# Side-chain swaps in a minibinder against a DUF1104 protein

This site on the DUF1104 domain-containing protein from Campylobacterales poses a mixed chemical problem: a binder must cover nonpolar side chains while accommodating charged groups and exposed loop backbone. The binder here is a helical, 91-residue minibinder. All structures and outcomes are computed predictions, which real binding may not follow.

Target sequence: MKIIIAFLLACTISFAKTDYSEMSTQELIAIMGYVKKSEENKFNNELRSRIPTMNEKEKKEYLKNKKKQNK

Starting binder: SMEALIREIADMITDWGVNTLIYILENGYSIDEAEEIIRSNKHNVIQRVIALINRLAESEDERKSLVVNSVKAIRTLSIKLLDFVKAIKNQ

Predicted complex (target, then binder):
């Protein structure tokens, strides 16, 4: 049972297509710096639209991850 | 190898999902409490998975792909966990 679930997750991890509009603000923040170049404009447009509604925790994580990207 | 890394990621996500669900059901949390627990535990497993990938991925392309896809997999599982909790409590 666990092995079958792990196998299905492995397949999903390998083949997933990305629609950033379906992801939460928390999830978008987590992947900052990991989006491939061809997707960066789409991702940044979605992330920017979330900024006005970020709570304090999300804003802190956003700034932290933005700092990492600039290095 | 990439296959071994993907297996470790999937095992970590599966363990998180099973343990989170068991914790919620054993303690009789409300749907609203379960949602908060899933959201908080999701943040933790995302950070653990990213840390694992950053340690073991062998290329930049591999690292980027695995992080994005793993976060999407965790997203999907978190939705299913909450759906399952709702189904049980609405019986």
């Amino acid at each position: 049972m666990k092995i079958i679930i792990a196998f299905l997750l492995a397949c999903t991890i390998s083949f997933a297509k990305t629609d950033y509009s379906e992801m939460s603000t928390q999830e978008l923040i987590a992947i900052m710096g990991y989006v491939k170049k061809s997707e960066e404009n789409k991702f940044n447009n979605e992330l920017r639209s979330r900024i006005p509604t970020m709570n304090e925790k999300e804003k802190k994580e956003y700034l932290k991850n933005k700092k990492k990207q600039n290095k | 190898s990439m296959e071994a890394l993907i297996r470790e990621i999937a095992d970590m996500i599966t363990d998180w999902g099973v343990n989170t669900l068991i914790y919620i059901l054993e303690n009789g949390y409300s749907i609203d409490e379960a949602e908060e627990i899933i959201r908080s535990n999701k943040h933790n497993v995302i950070q653990r998975v990213i840390a694992l990938i950053n340690r073991l991925a062998e290329s930049e392309d591999e690292r980027k792909s695995l992080v994005v896809n793993s976060v999407k997999a965790i997203r999907t599982l978190s939705i299913k966990l909450l759906d399952f909790v709702k189904a049980i409590k609405n019986q």

Each trial swaps binder residues in the baseline, the best design so far.

## 1. I6->F/I9->M/H43->Y

In helix 1, I6 and I9 touch target A10 and I13, respectively, while H43 in helix 2 meets target E61. The variant shows essentially unchanged predicted binding and is not kept. Y43 lies against target Q26 and K57 and hydrogen-bonds to E61, but F6 and M9 hold no steady contact. Gains and losses may cancel.

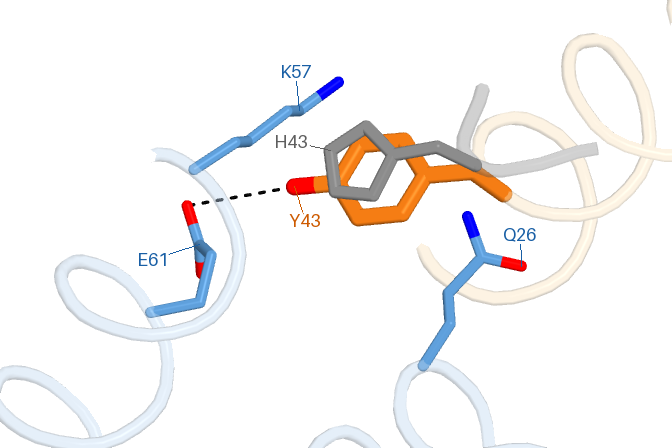
H43->Y beside target Q26, K57 and E61, with the old side chain gray, the new one orange and target residues blue. Throughout, dashed lines are the polar contacts of just the one model drawn; the description keeps to bonds found in a majority of the models.

## 2. S65->E

S65 in helix 3 has no consistent target partner. Versus the baseline, the variant is predicted to be the stronger binder, and E65 is carried forward. The glutamate also lacks a steady partner, so the contacts do not explain the gain.

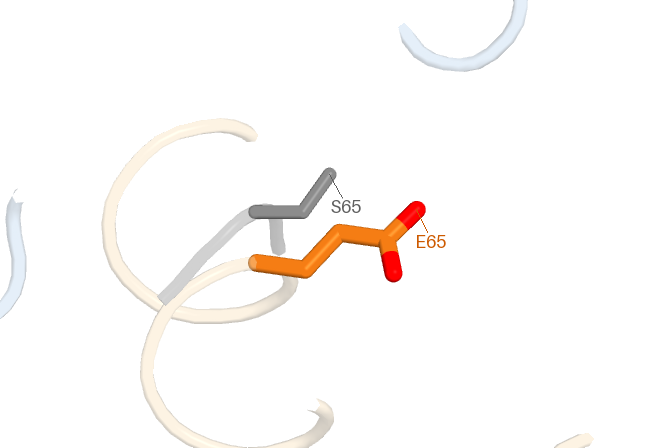
S65->E, with no target residue close enough to draw.

## 3. I46->R

I46 in helix 2 grazes target E27 and A30. Set against the baseline, the variant is modelled as a weaker binder and is dropped. R46 only brushes target Q26, E27 and A30, while binder K42 and I50 lose their packing against target E27 and A30, respectively. The long, charged side chain may unsettle its neighbors.

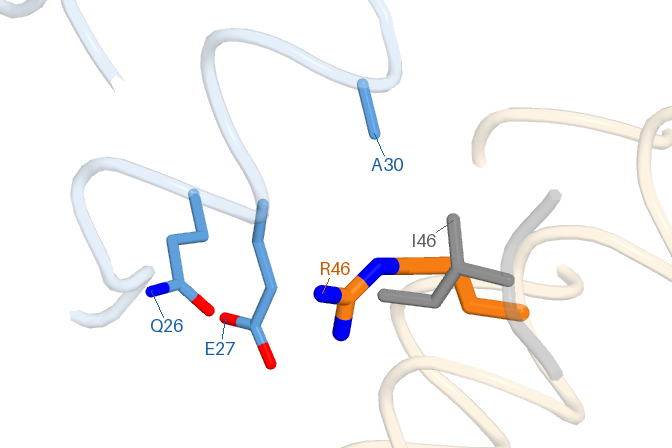
I46->R beside target Q26, E27 and A30.

## 4. K64->M

K64 in helix 3 rests against target Y34. The swap has a neutral influence on predicted binding, so lysine stays. M64 still meets target Y34 and also reaches V35, suggesting that this contact depends on the aliphatic chain more than the charge.

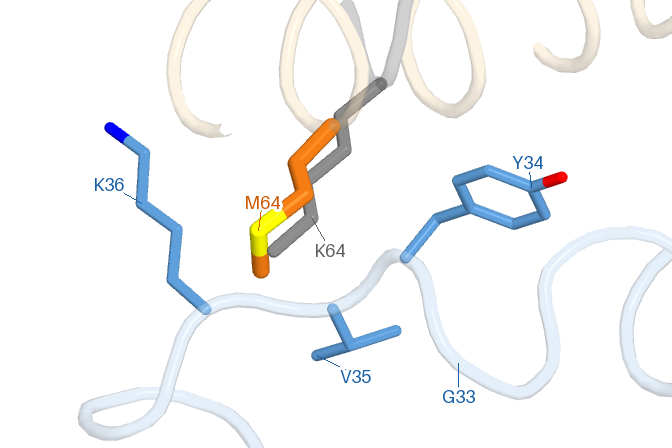
K64->M beside target G33, Y34, V35 and K36.

## 5. K72->L

K72 in helix 3 hydrogen-bonds to target T18 and the K17 backbone. The variant shows about the same computed binding and is set aside. L72 trades these bonds for contact with target M23, a nonpolar pairing that may compensate.

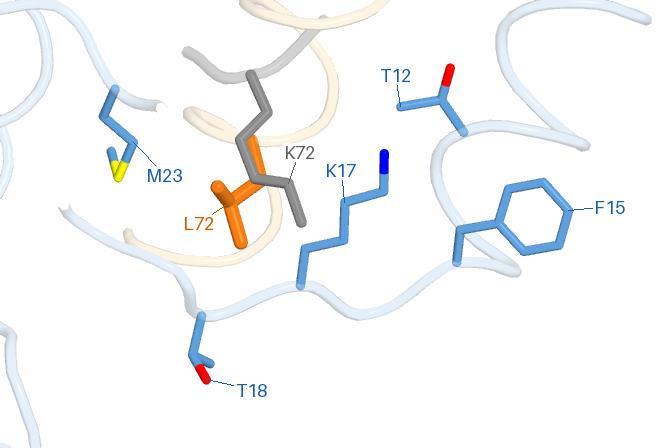
K72->L near target K17, T18 and M23.

## 6. Q47->N/R63->M/N69->D

Q47 in helix 2 skims target A30. In helix 3, R63 leans on target Y34, and N69 has no steady partner in this baseline. The variant is expected to be the weaker binder and is dropped. N47 loses contact, M63 retains target Y34, and D69 grazes target F15. Removing a positive charge while adding a negative one may be unfavorable, but no swap is isolated.

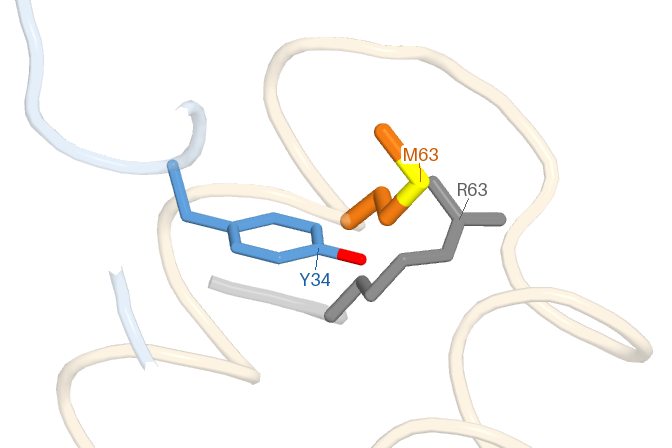
R63->M beside target Y34.

## 7. R39->Y/R75->G/F84->L

R39 in helix 2 lightly touches target Q26. In helix 3, R75 lies against target E22, M23 and E27 and hydrogen-bonds to the E22 backbone, while F84 has no lasting contact. Set against the baseline, the variant is a stronger predicted binder, and all three swaps are kept.

Y39 fits against target Q26 and E58, makes a backbone hydrogen bond with Q26, and hydrogen-bonds to N55 and E58. G75 only skims target E27, and L84 remains without a partner. Tyrosine's ring and hydroxyl plausibly outweigh the lost R75 contacts, although the gain belongs to the swaps together.

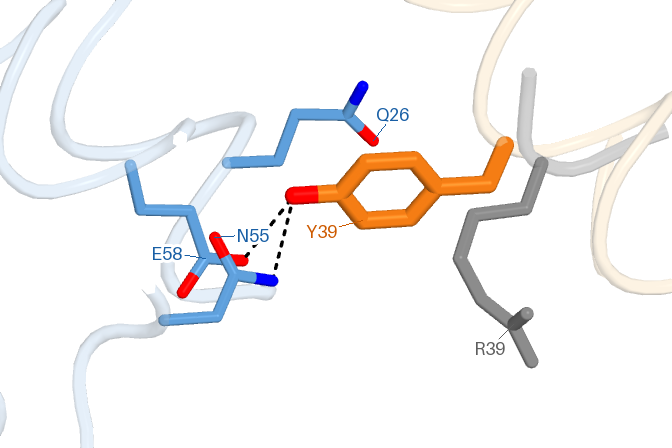
R39->Y beside target Q26, N55 and E58.

## 8. D11->L

D11 in helix 1 brushes target A6. The swap is neutral for modelled binding and is not adopted. L11 settles against target A6, but an alanine may offer too little surface to matter.

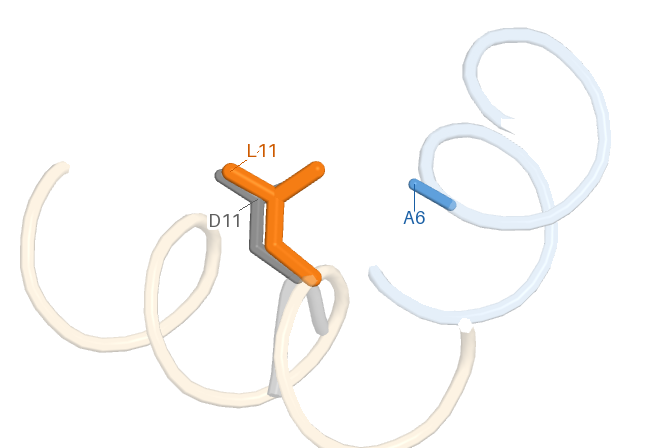
D11->L beside target A6.

## 9. V18->A/N54->D/N69->Q

V18 in helix 1 touches target K2, and N54 in helix 2 hydrogen-bonds to target Y34. N69 in helix 3 now contacts target I13 and A16, bonding to the I13 backbone. Predicted binding is about unchanged, and the baseline stands. A18 and D54 keep their partners, while Q69 hydrogen-bonds to target T18 instead. Binder I6 and I9 lose contacts as L21 and I22 reach target M1, possibly an even exchange.

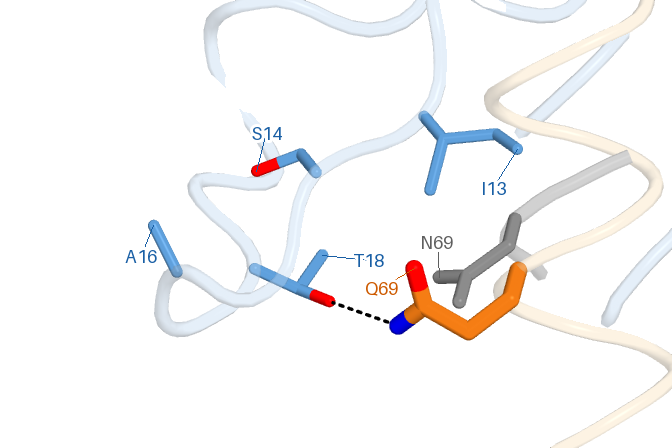
N69->Q near target I13, S14, A16 and T18.

## 10. R63->K

R63 in helix 3 sits against target Y34. Versus the baseline, the variant is predicted to bind equally well, so arginine stays. K63 keeps that contact, suggesting that either long, positive side chain serves.

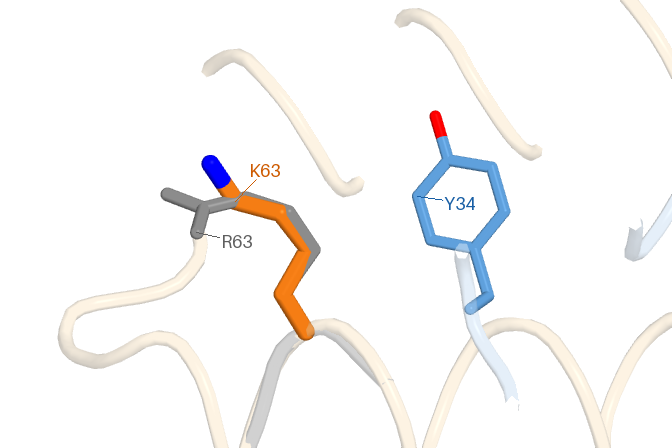
R63->K beside target Y34.

## 11. K72->R

K72 in helix 3 hydrogen-bonds to the target K17 backbone. The variant is computed to be an equivalent binder and is not retained. R72 instead rests on target T18 and M23. As with leucine, packing appears to replace the hydrogen bond without net benefit.

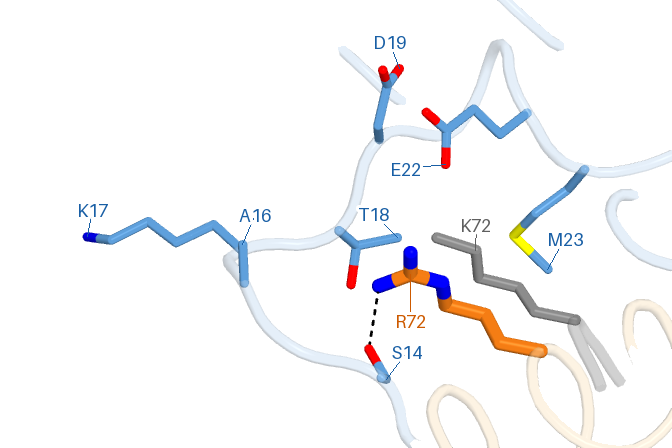
K72->R near target K17, T18 and M23.

## 12. A10->R/Y39->P/K72->L

Binder A10 in helix 1 nestles against target A6, L9 and A10. Y39 in helix 2 engages target Q26, N55 and E58, and K72 in helix 3 bonds to the target K17 backbone. The combination disfavors predicted binding and is dropped.

R10 finds no steady partner, P39 keeps only the backbone bond with target Q26, and L72 touches target K17, T18 and M23. Because L72 alone is neutral on an earlier baseline, the lost contacts at positions 10 and 39 are the likelier causes.

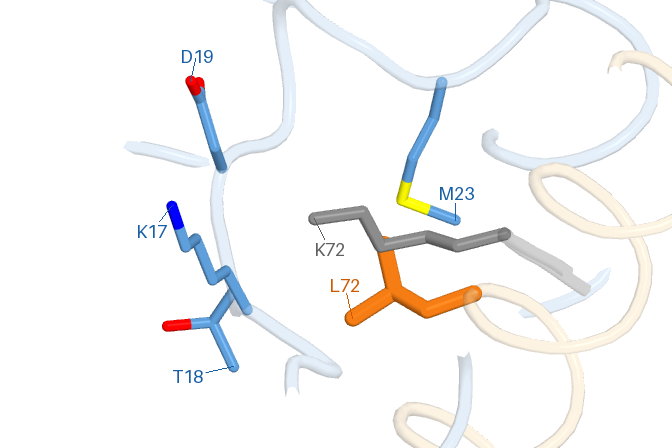
K72->L near target K17, T18, D19 and M23.

## 13. A10->E

Binder A10 in helix 1 again starts against target A6, L9 and A10. The variant shows improved predicted binding and becomes the baseline. E10 lies along target loop residues C11, T12 and I13 and hydrogen-bonds to the I13 backbone, while binder M2 and I6 gain target F15. A carboxylate can accept a hydrogen bond from a backbone NH, unlike alanine or arginine side chains, which may explain the gain.

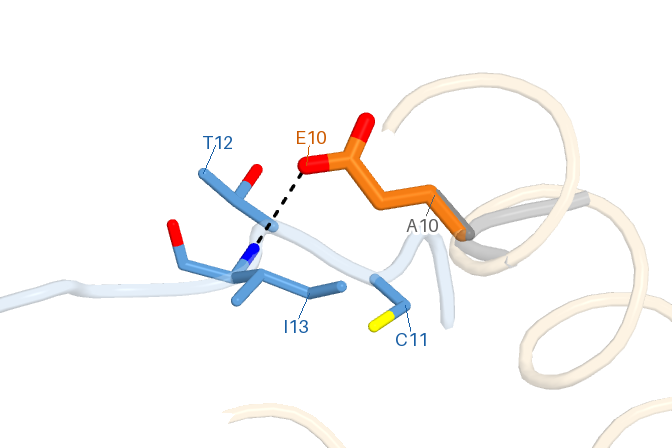
A10->E beside target C11, T12 and I13, with the old binder laid onto the new pose.

## 14. V68->N

V68 in helix 3 is seated against target I31 and Y34. Versus the baseline, the variant is predicted to be much the weaker binder, so valine stays. N68 hydrogen-bonds to the target Y34 backbone but gives up the packing, and helix 1 also loses contacts. A polar amide probably suits this hydrophobic patch poorly.

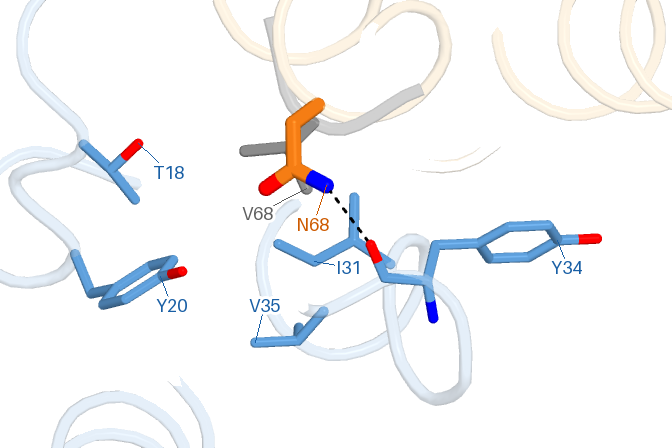
V68->N near target I31, Y34 and V35.

## 15. K42->H

K42 in helix 2 forms a salt bridge with target E27 and hydrogen-bonds to S24 and Q26. Set against the baseline, the variant is a far weaker binder in the model and is dropped. H42 touches target Q26 and E27 and hydrogen-bonds to E27, but the original polar bonds disappear. Shorter and mostly uncharged, histidine probably cannot sustain that network.

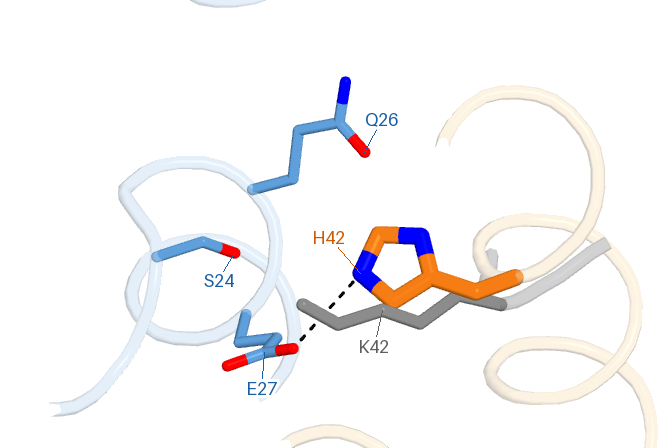
K42->H beside target S24, Q26 and E27.

## 16. I13->F/Y39->H/V68->Y

Binder I13 in helix 1 touches target C11, Y39 in helix 2 engages target Q26 and E58, and V68 in helix 3 covers target I31 and Y34. The combination strongly disfavors predicted binding and is dropped.

F13 retains target C11, and H39 holds target Q26 but loses E58. Y68 moves to target T18, Y20 and M23 and bonds to the D19 backbone. Binder K42 also loses contacts. Tyrosine may be too bulky for the valine's site, though the three effects cannot be separated.

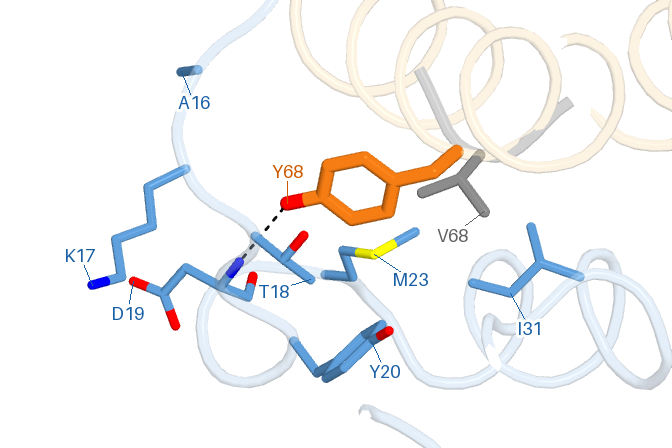
V68->Y near target T18, D19, Y20, M23 and I31.

## Final design and target preferences

The best design carries A10->E/R39->Y/S65->E/R75->G/F84->L and is predicted to bind far better than the start, with a confidently modelled interface.

Final binder: SMEALIREIEDMITDWGVNTLIYILENGYSIDEAEEIIYSNKHNVIQRVIALINRLAESEDERKELVVNSVKAIGTLSIKLLDLVKAIKNQ

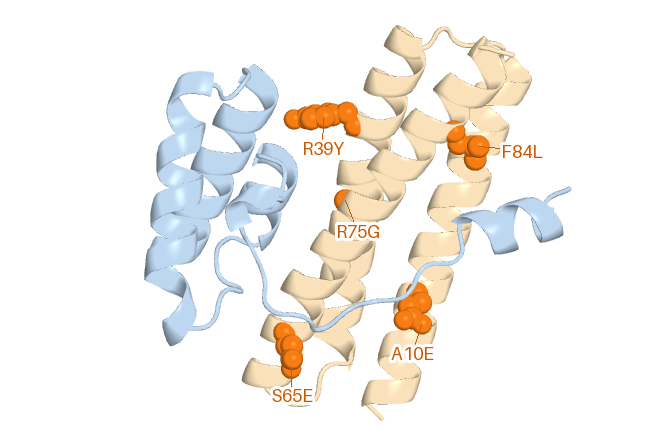
The final complex, with the target pale blue, the binder pale orange and side chains that differ from the start as orange spheres.

The predictions favor a compact nonpolar side chain at binder position 68, against target I31 and Y34, and lysine at 42, facing target S24, Q26 and E27. They also favor glutamate at 10 for the target's loop backbone. Tyrosine at 39, spanning target Q26 and E58, is supported only in combination with other swaps. Glutamate at 65 helps for unclear reasons, although it touches target F15 in the final model.

Binder positions 11, 63, 64 and 72 tolerate the single swaps tried, without predicted gain. The predictions argue against asparagine at 68, histidine at 42 and arginine at 46, and less certainly against tyrosine at 68, arginine at 10, and proline or histidine at 39. A new hydrogen bond appears to be a poor trade when it costs the hydrophobic packing at 68 or the salt bridge at 42.